Designing an antibody against a YtpR family tRNA-binding protein

The binder covers a mostly loop-built surface of a YtpR family tRNA-binding protein from an unclassified Spiroplasma. A polar loop carrying an aspartate and a lysine lies beside a hydrophobic patch, which is flanked by an arginine. The binder is an antibody Fv, with each chain numbered sequentially. All structures and binding effects here are computed predictions, and none has been measured.

Target sequence: MGCSLLFGVQSFPFNINQQPQFIVGKILERKKHPNSDKLNICQVDIGLSTEQIICGADNCDIGQLVVVARVGAIMPSCLKIVPSELRGIISNGMLCSERELGLPITIIGKKIMLLSKQQYHLGNSFWKEYYNGQN

Starting binder: VH: EVKLEESGGGLVQPGGSMKLSCVASGFSVSDYWMNWVRQSPEKGLEWVAEISAKDDSGGTHYAESVKGRFTISRDDSKSSVYLQMNNLRPEDTGIYYCTRLKFLRFDYWGQGTLVTVSA VL: DIVLTQSPASLAVSLGQRATISCRASESLSFFGVDLLNWFQQKPGQPPKLLIYSADDLASGVPARFSGSGSGTDFSLNIHPMEEDDIAMYFCQQVKSKLITFGGGTKLEIK

Modelled complex:
Amino acid sequence: MGCSLLFGVQSFPFNINQQPQFIVGKILERKKHPNSDKLNICQVDIGLSTEQIICGADNCDIGQLVVVARVGAIMPSCLKIVPSELRGIISNGMLCSERELGLPITIIGKKIMLLSKQQYHLGNSFWKEYYNGQN
Amino acid sequence: EVKLEESGGGLVQPGGSMKLSCVASGFSVSDYWMNWVRQSPEKGLEWVAEISAKDDSGGTHYAESVKGRFTISRDDSKSSVYLQMNNLRPEDTGIYYCTRLKFLRFDYWGQGTLVTVSA
Amino acid sequence: DIVLTQSPASLAVSLGQRATISCRASESLSFFGVDLLNWFQQKPGQPPKLLIYSADDLASGVPARFSGSGSGTDFSLNIHPMEEDDIAMYFCQQVKSKLITFGGGTKLEIK
């Protein structure tokens, strides 16, 4: 197994009949994990569904647009995103940081990437909109 | 102040049974995942068993080495946690600690009770 | 089961110097950016005492000369400056799996 890098950014298979691996989501709800004071349980709207996703970042605020790596996504590090669980609380995806996406780092610390509502639209492919904005 | 006090240890022959008790004070035992951890010179610290907090539907879990022989239980009205140990083996010898788990950390431990399994 | 391998098994450090104890996990202990590894100190005749949780967070009442670092599978406990009070056994522990495991321990002594 390996990851492909294309045009300086990781290239992922993209099929119009499949959900993108990296999708623009919106945080609808957030509460603390009952067994960890460093983790938040987020309900994240990804357009066609809402997914429960655990997040350890300081900035996973309600109403923010974020990058969701869906179950089945292959991260630039070659990590495959799978459903995961801590003490009975399930996470069905990952909220991504700039570092995890292989992007230039503009925010220091344990922060997820927050997306501008002017450029990014709920439910759309993150990579497709990111590259459109580069033009 | 938080305290955990274990009792019930002692000398037992292989194949025997023993029940350990842990009395908690200074906190509600139902709010924590309560655990038994044992220690021997040969194996160091070894997690043995846990029982979930009352509001968490986590149940009980056991180390593979004790599964089927040991049973952890809780009596919230007595602020107590128990470890029933059956079919004891010499390798079960050690100091047994009662400890509590919350926020994925074991912040308080009892002084331990010695269990010796020997002919 | 997640196996934790500590090194060295025994370490002697001069007063005032840095002691470094390593813990390697058989699989990643990272969970959404939080590393689920704890460190304990144990002095003779006493139960374990929590020093570090979540790899690098100092437990209440623990002196700042203790620090934790590392992520994923490789972790370290650092003590600087070394003091006589720090003579003890040290254990790492993972809490990512419901089947909790400990490292084999490291004996720390004055050189």

In the starting model, light-chain Phe31 and Phe32 cover the hydrophobic patch, which includes the target's Leu39, Ile54, Leu86 and Met94. Heavy-chain Phe103 and Leu104 lie against the loop around the target's Asn35. Salt bridges join heavy-chain Arg105 to the target's Asp37, light-chain Asp57 to its Lys38, and heavy-chain Glu50 to its Arg87. Each mutant is built on and compared with the baseline, the best design so far.

1. If light-chain V95S is introduced, binding is predicted to improve. Valine at this CDR-L3 position only grazes the target's Leu86 and Arg87, and serine does the same. A small polar side chain may suit the edge of a charged residue better, but the contacts show no clear cause. The mutation joins the baseline.

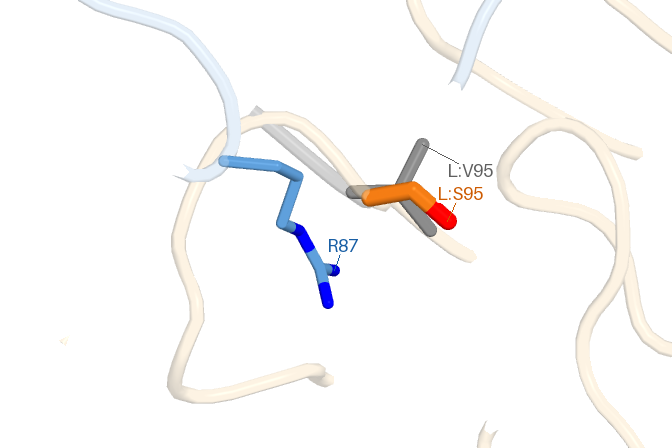
Light-chain V95S beside the target's Arg87, with the old side chain gray, the new one orange and target residues blue. Each close-up shows one of several predicted models, with close polar atoms joined by dashes; the text follows the consensus of the predictions, so the two can differ.

2. With heavy-chain L104A, the binder is expected to grip the target less well. Leucine in CDR-H3 rests against the target's Asn35, Leu86 and Arg87, whereas alanine reaches only Asn35. Heavy-chain Phe103 also loses its contact with Asn35, although light-chain Ser95 gains a backbone hydrogen bond there. The shorter side chain may leave a gap that nothing adequately makes up for. Leucine stays.

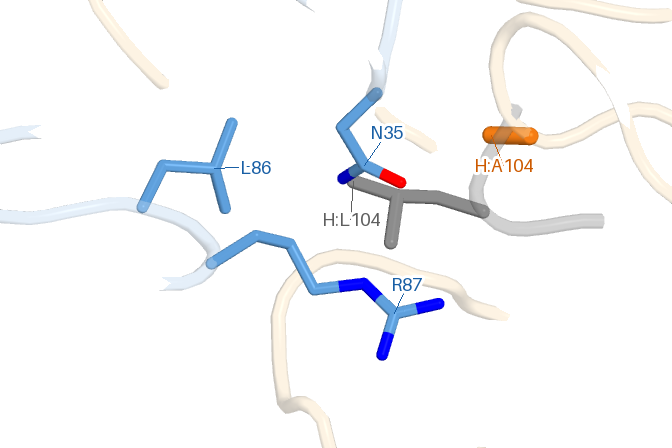
Heavy-chain L104A with the target's Asn35, Leu86 and Arg87.

3. Upon light-chain S54L, the complex is predicted to form far less readily. Both serine and leucine at this CDR-L2 position lie against the target's Lys38. Elsewhere, heavy-chain Trp33 gains contact with the target's Arg87, and heavy-chain Leu104 leaves its Asn35. These changes hardly explain so large a loss, though a bulky hydrophobic group may crowd the lysine. Serine is retained.

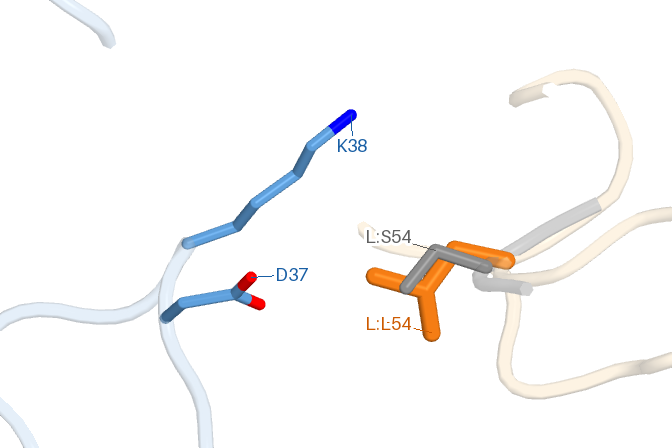
Light-chain S54L near the target's Asp37 and Lys38.

4. The modeled complex suggests that heavy-chain A53K tightens binding relative to the baseline. Neither alanine nor lysine at this CDR-H2 position makes a lasting contact with the target, so the contacts leave the gain unexplained. An indirect effect on loop shape or surface charge is possible. Lysine is carried forward.

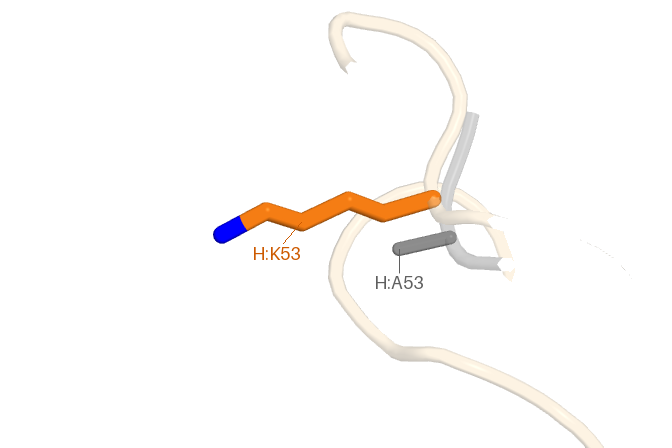
Heavy-chain A53K, with no target residue close enough to be drawn.

5. According to the prediction, the light-chain F31M mutant binds worse than the baseline. The CDR-L1 phenylalanine sits against the target's Leu39, Ile54, Glu85 and Leu86, while methionine only brushes Leu39, Ser84, Glu85 and Leu86. Light-chain Phe32 also trades the target's Met94 for Leu39, and new heavy-chain contacts do not appear to compensate. A flexible chain probably fills this patch less well than a broad, rigid ring. The baseline is unchanged.

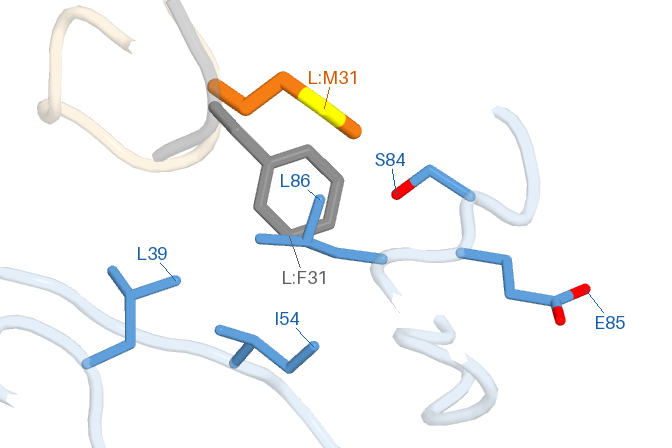
Light-chain F31M among the target's Leu39, Ile54, Ser84, Glu85 and Leu86.

6. The predicted interface for heavy-chain R105K is poorer than the baseline's. Arginine in CDR-H3 forms a salt bridge with the target's Asp37, but lysine scarcely reaches it, and heavy-chain Phe103 loses contact with Asp37 too. Since the charge is preserved, arginine's longer reach and its ability to donate several hydrogen bonds probably matter. Arginine remains.

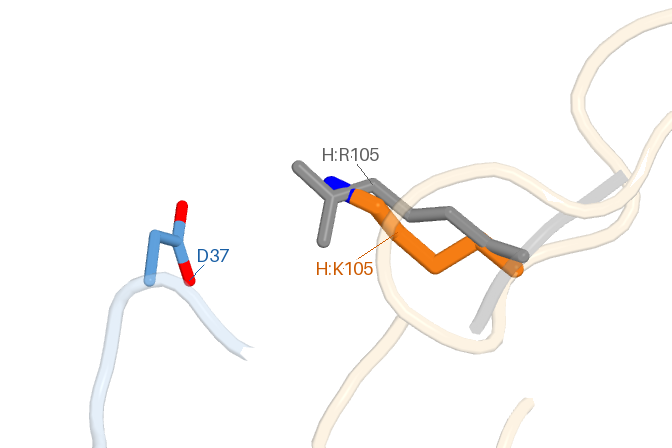
Heavy-chain R105K with the target's Asp37.

7. If heavy-chain L104D is introduced, predicted binding stays about the same. Aspartate gives up leucine's packing and just grazes the target's Asn35. The pose adjusts: heavy-chain Trp33 and Leu101 now meet the target's Arg87, and heavy-chain Lys102 meets Asn35, while heavy-chain Phe103 and light-chain Phe31 lose some contacts. The new packing may offset the loss in a way that does not happen with alanine. Leucine is therefore not indispensable, but the baseline keeps it.

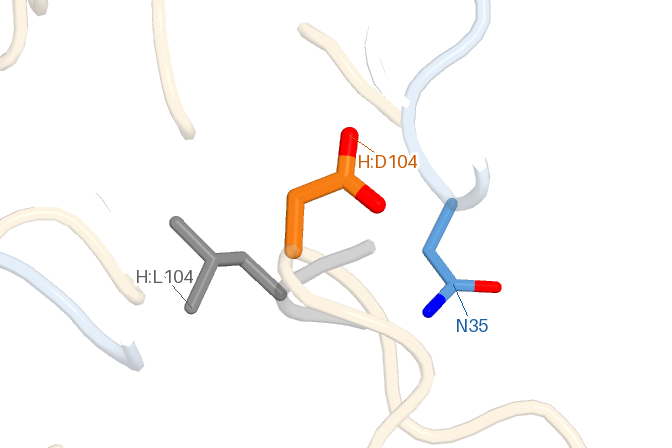
Heavy-chain L104D near the target's Asn35, with the old binder laid onto the new pose.

8. With light-chain F31Q, the modeled grip on the target weakens. Glutamine makes only glancing contact with the target's Ser84, Glu85 and Leu86, and leaves Leu39 and Ile54 altogether. Light-chain Phe32 picks up Leu39 and Leu86 but again loses Met94. A polar amide seems a poor substitute for an aromatic ring on this largely hydrophobic surface, so phenylalanine stays.

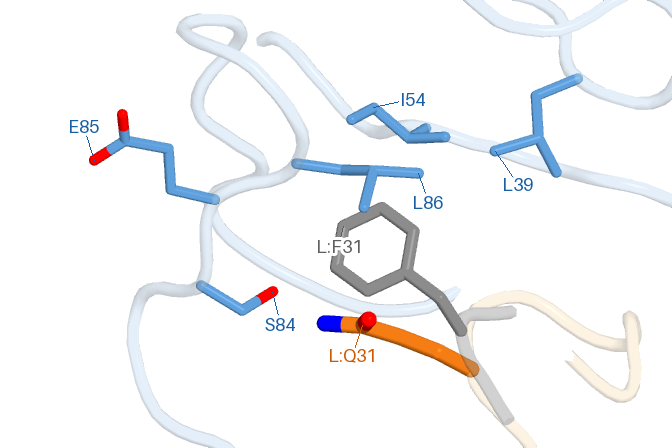
Light-chain F31Q with the target's Leu39, Ile54, Ser84, Glu85 and Leu86.

9. Upon light-chain Y53T, the complex is expected to form about as readily as before. This framework tyrosine only skims the target's Asp37, and threonine makes no persistent contact. The ring apparently contributes little, so size alone does not make a residue important. The mutation is not carried forward.

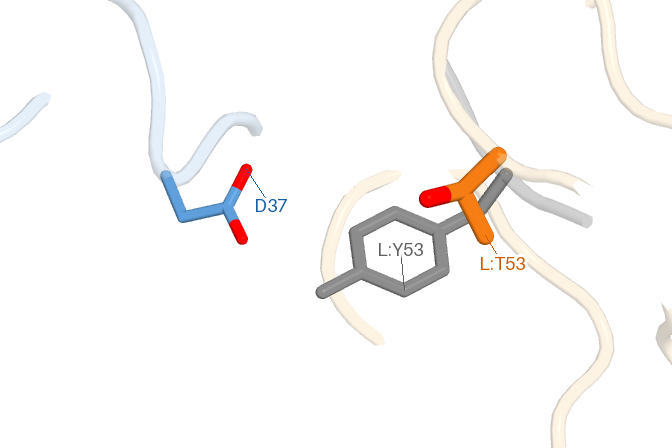
Light-chain Y53T near the target's Asp37.

10. The modeled complex suggests that light-chain K98R strengthens binding. Lysine in CDR-L3 hardly touches the target's Arg87, whereas arginine packs against it despite their like charges. The flat guanidinium groups of two arginines can stack, which may make this tolerable. The backbones of light-chain Ser95, Lys96 and Ser97 now hydrogen-bond to Arg87. These gains presumably outweigh losing the salt bridge from heavy-chain Glu50 to Arg87 and the backbone bond from light-chain Phe32 to the target's Gly56. This mutant becomes the baseline.

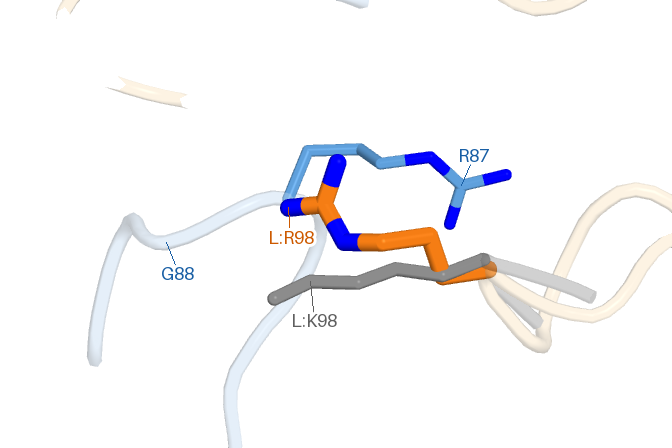
Light-chain K98R with the target's Arg87 and Gly88.

11. According to the prediction, the light-chain F31L mutant binds less well than the baseline. Leucine keeps phenylalanine's packing on the target's Leu86 but not on Leu39, Ile54 or Glu85. Light-chain Phe32 once more loses the target's Met94, and new polar contacts from heavy-chain Glu50 and Lys53 do not seem to make up the difference. Taken with methionine and glutamine, this suggests that the site needs the ring's breadth as well as its hydrophobicity. Phenylalanine is kept.

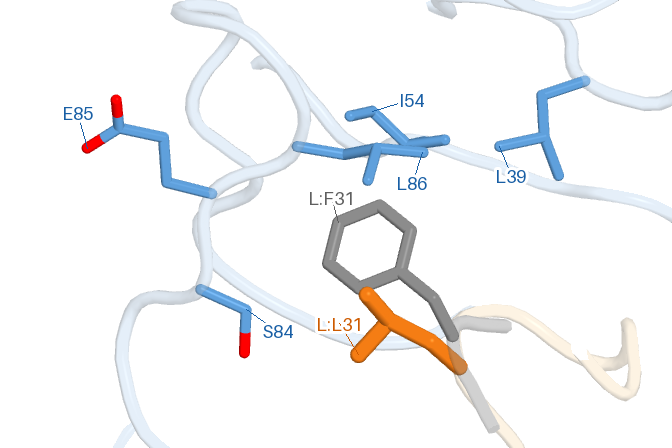
Light-chain F31L against the target's Leu39, Ile54, Ser84, Glu85 and Leu86.

12. For light-chain D57N, the computed interface is weaker than the baseline's. Aspartate in CDR-L2 forms a salt bridge with the target's Lys38, and the similarly shaped but neutral asparagine offers only a hydrogen bond. Light-chain Ser54 also loses Lys38, while the target's Arg87 returns to heavy-chain Glu50 and loses some of its bonds to CDR-L3. The missing negative charge is the likeliest cause. Aspartate stays.

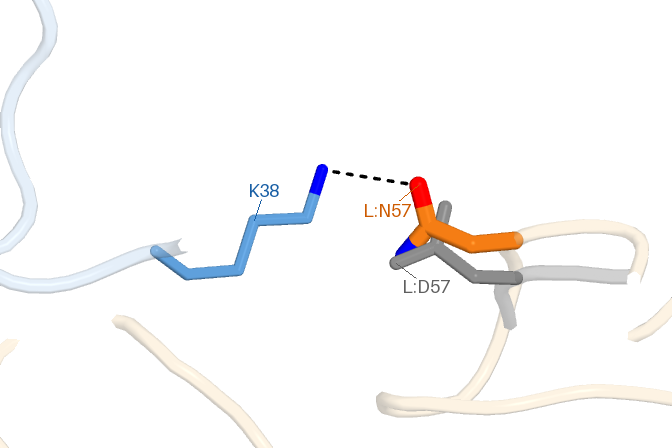
Light-chain D57N with the target's Lys38.

13. If heavy-chain R105G is introduced, binding is predicted to weaken. Glycine has no side chain to pair with the target's Asp37, and light-chain Asp57 now lies close to that like charge. Light-chain Asp56 gains a salt bridge with the target's Lys38, but Arg87 swaps its CDR-L3 backbone bonds for heavy-chain Glu50. As with lysine, losing the bridge to Asp37 probably drives the result, and the baseline stands.

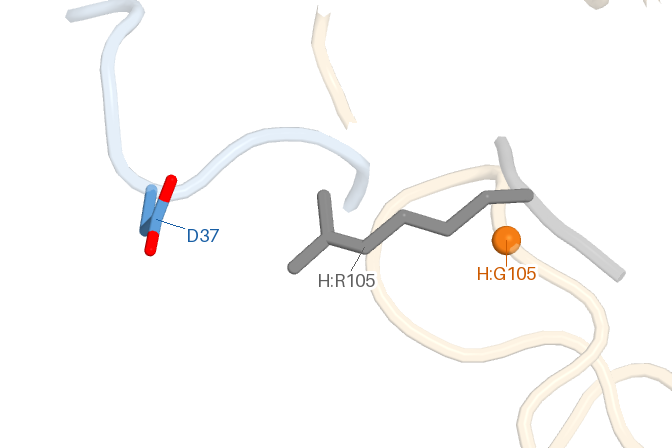
Heavy-chain R105G near the target's Asp37.

14. With light-chain F32M, the binder is expected to hold the target about equally well. Phenylalanine in CDR-L1 lies against the target's Ile54, Ser91 and Met94. Methionine keeps Ile54 and Met94, drops Ser91 and restores the backbone hydrogen bond to Gly56. A flexible hydrophobic chain thus seems adequate here, unlike at the neighboring position. With no gain, the mutation is not adopted.

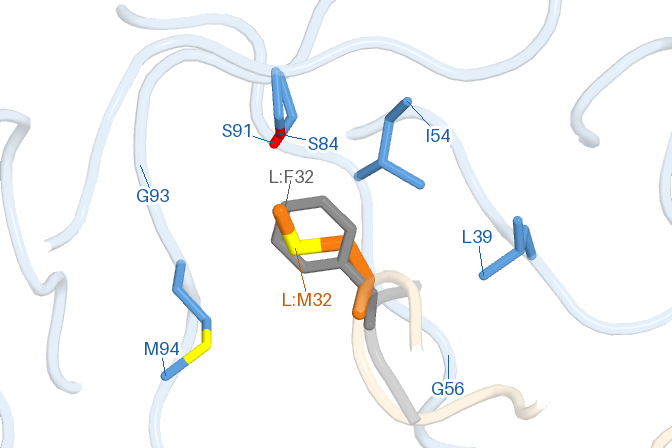
Light-chain F32M among the target's Ile54, Gly56, Ser91, Met94 and nearby residues.

The best design is mutant 10, which combines light-chain V95S, heavy-chain A53K and light-chain K98R. It is predicted to bind far better than the starting antibody, and its interface is modeled with confidence.

Final binder: VH: EVKLEESGGGLVQPGGSMKLSCVASGFSVSDYWMNWVRQSPEKGLEWVAEISKKDDSGGTHYAESVKGRFTISRDDSKSSVYLQMNNLRPEDTGIYYCTRLKFLRFDYWGQGTLVTVSA VL: DIVLTQSPASLAVSLGQRATISCRASESLSFFGVDLLNWFQQKPGQPPKLLIYSADDLASGVPARFSGSGSGTDFSLNIHPMEEDDIAMYFCQQSKSRLITFGGGTKLEIK

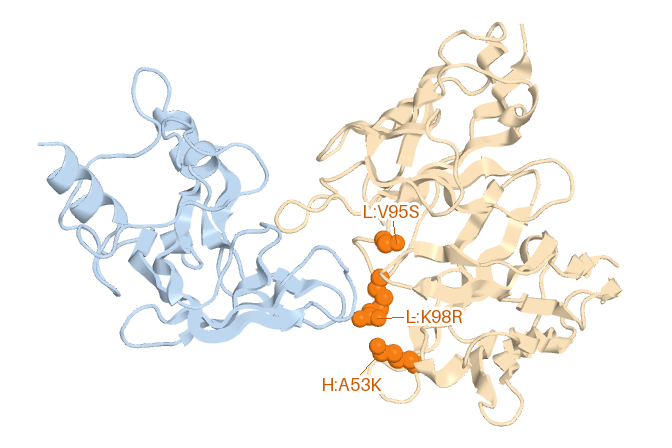
The final complex, with the target pale blue, the binder pale orange and the side chains that differ from the start as orange spheres.

On the target's hydrophobic patch, the predictions favor phenylalanine at light-chain 31, with either phenylalanine or methionine at light-chain 32. On the polar loop, they favor arginine at heavy-chain 105 facing Asp37, and a negative charge at light-chain 57 facing Lys38, with a small residue at light-chain 54. The target's Arg87 appears best served by the CDR-L3 backbone and an arginine at light-chain 98. Serine at light-chain 95 and lysine at heavy-chain 53 also help, for less clear reasons. Leucine at heavy-chain 104 links the target's Asn35 to Leu86 and Arg87, though aspartate is tolerated with different packing.

The changes to avoid are bulk at light-chain 54 above all, along with removing the ring at light-chain 31, trimming heavy-chain 104 to alanine, and disturbing the salt bridge to either Asp37 or Lys38, even with a conservative substitution.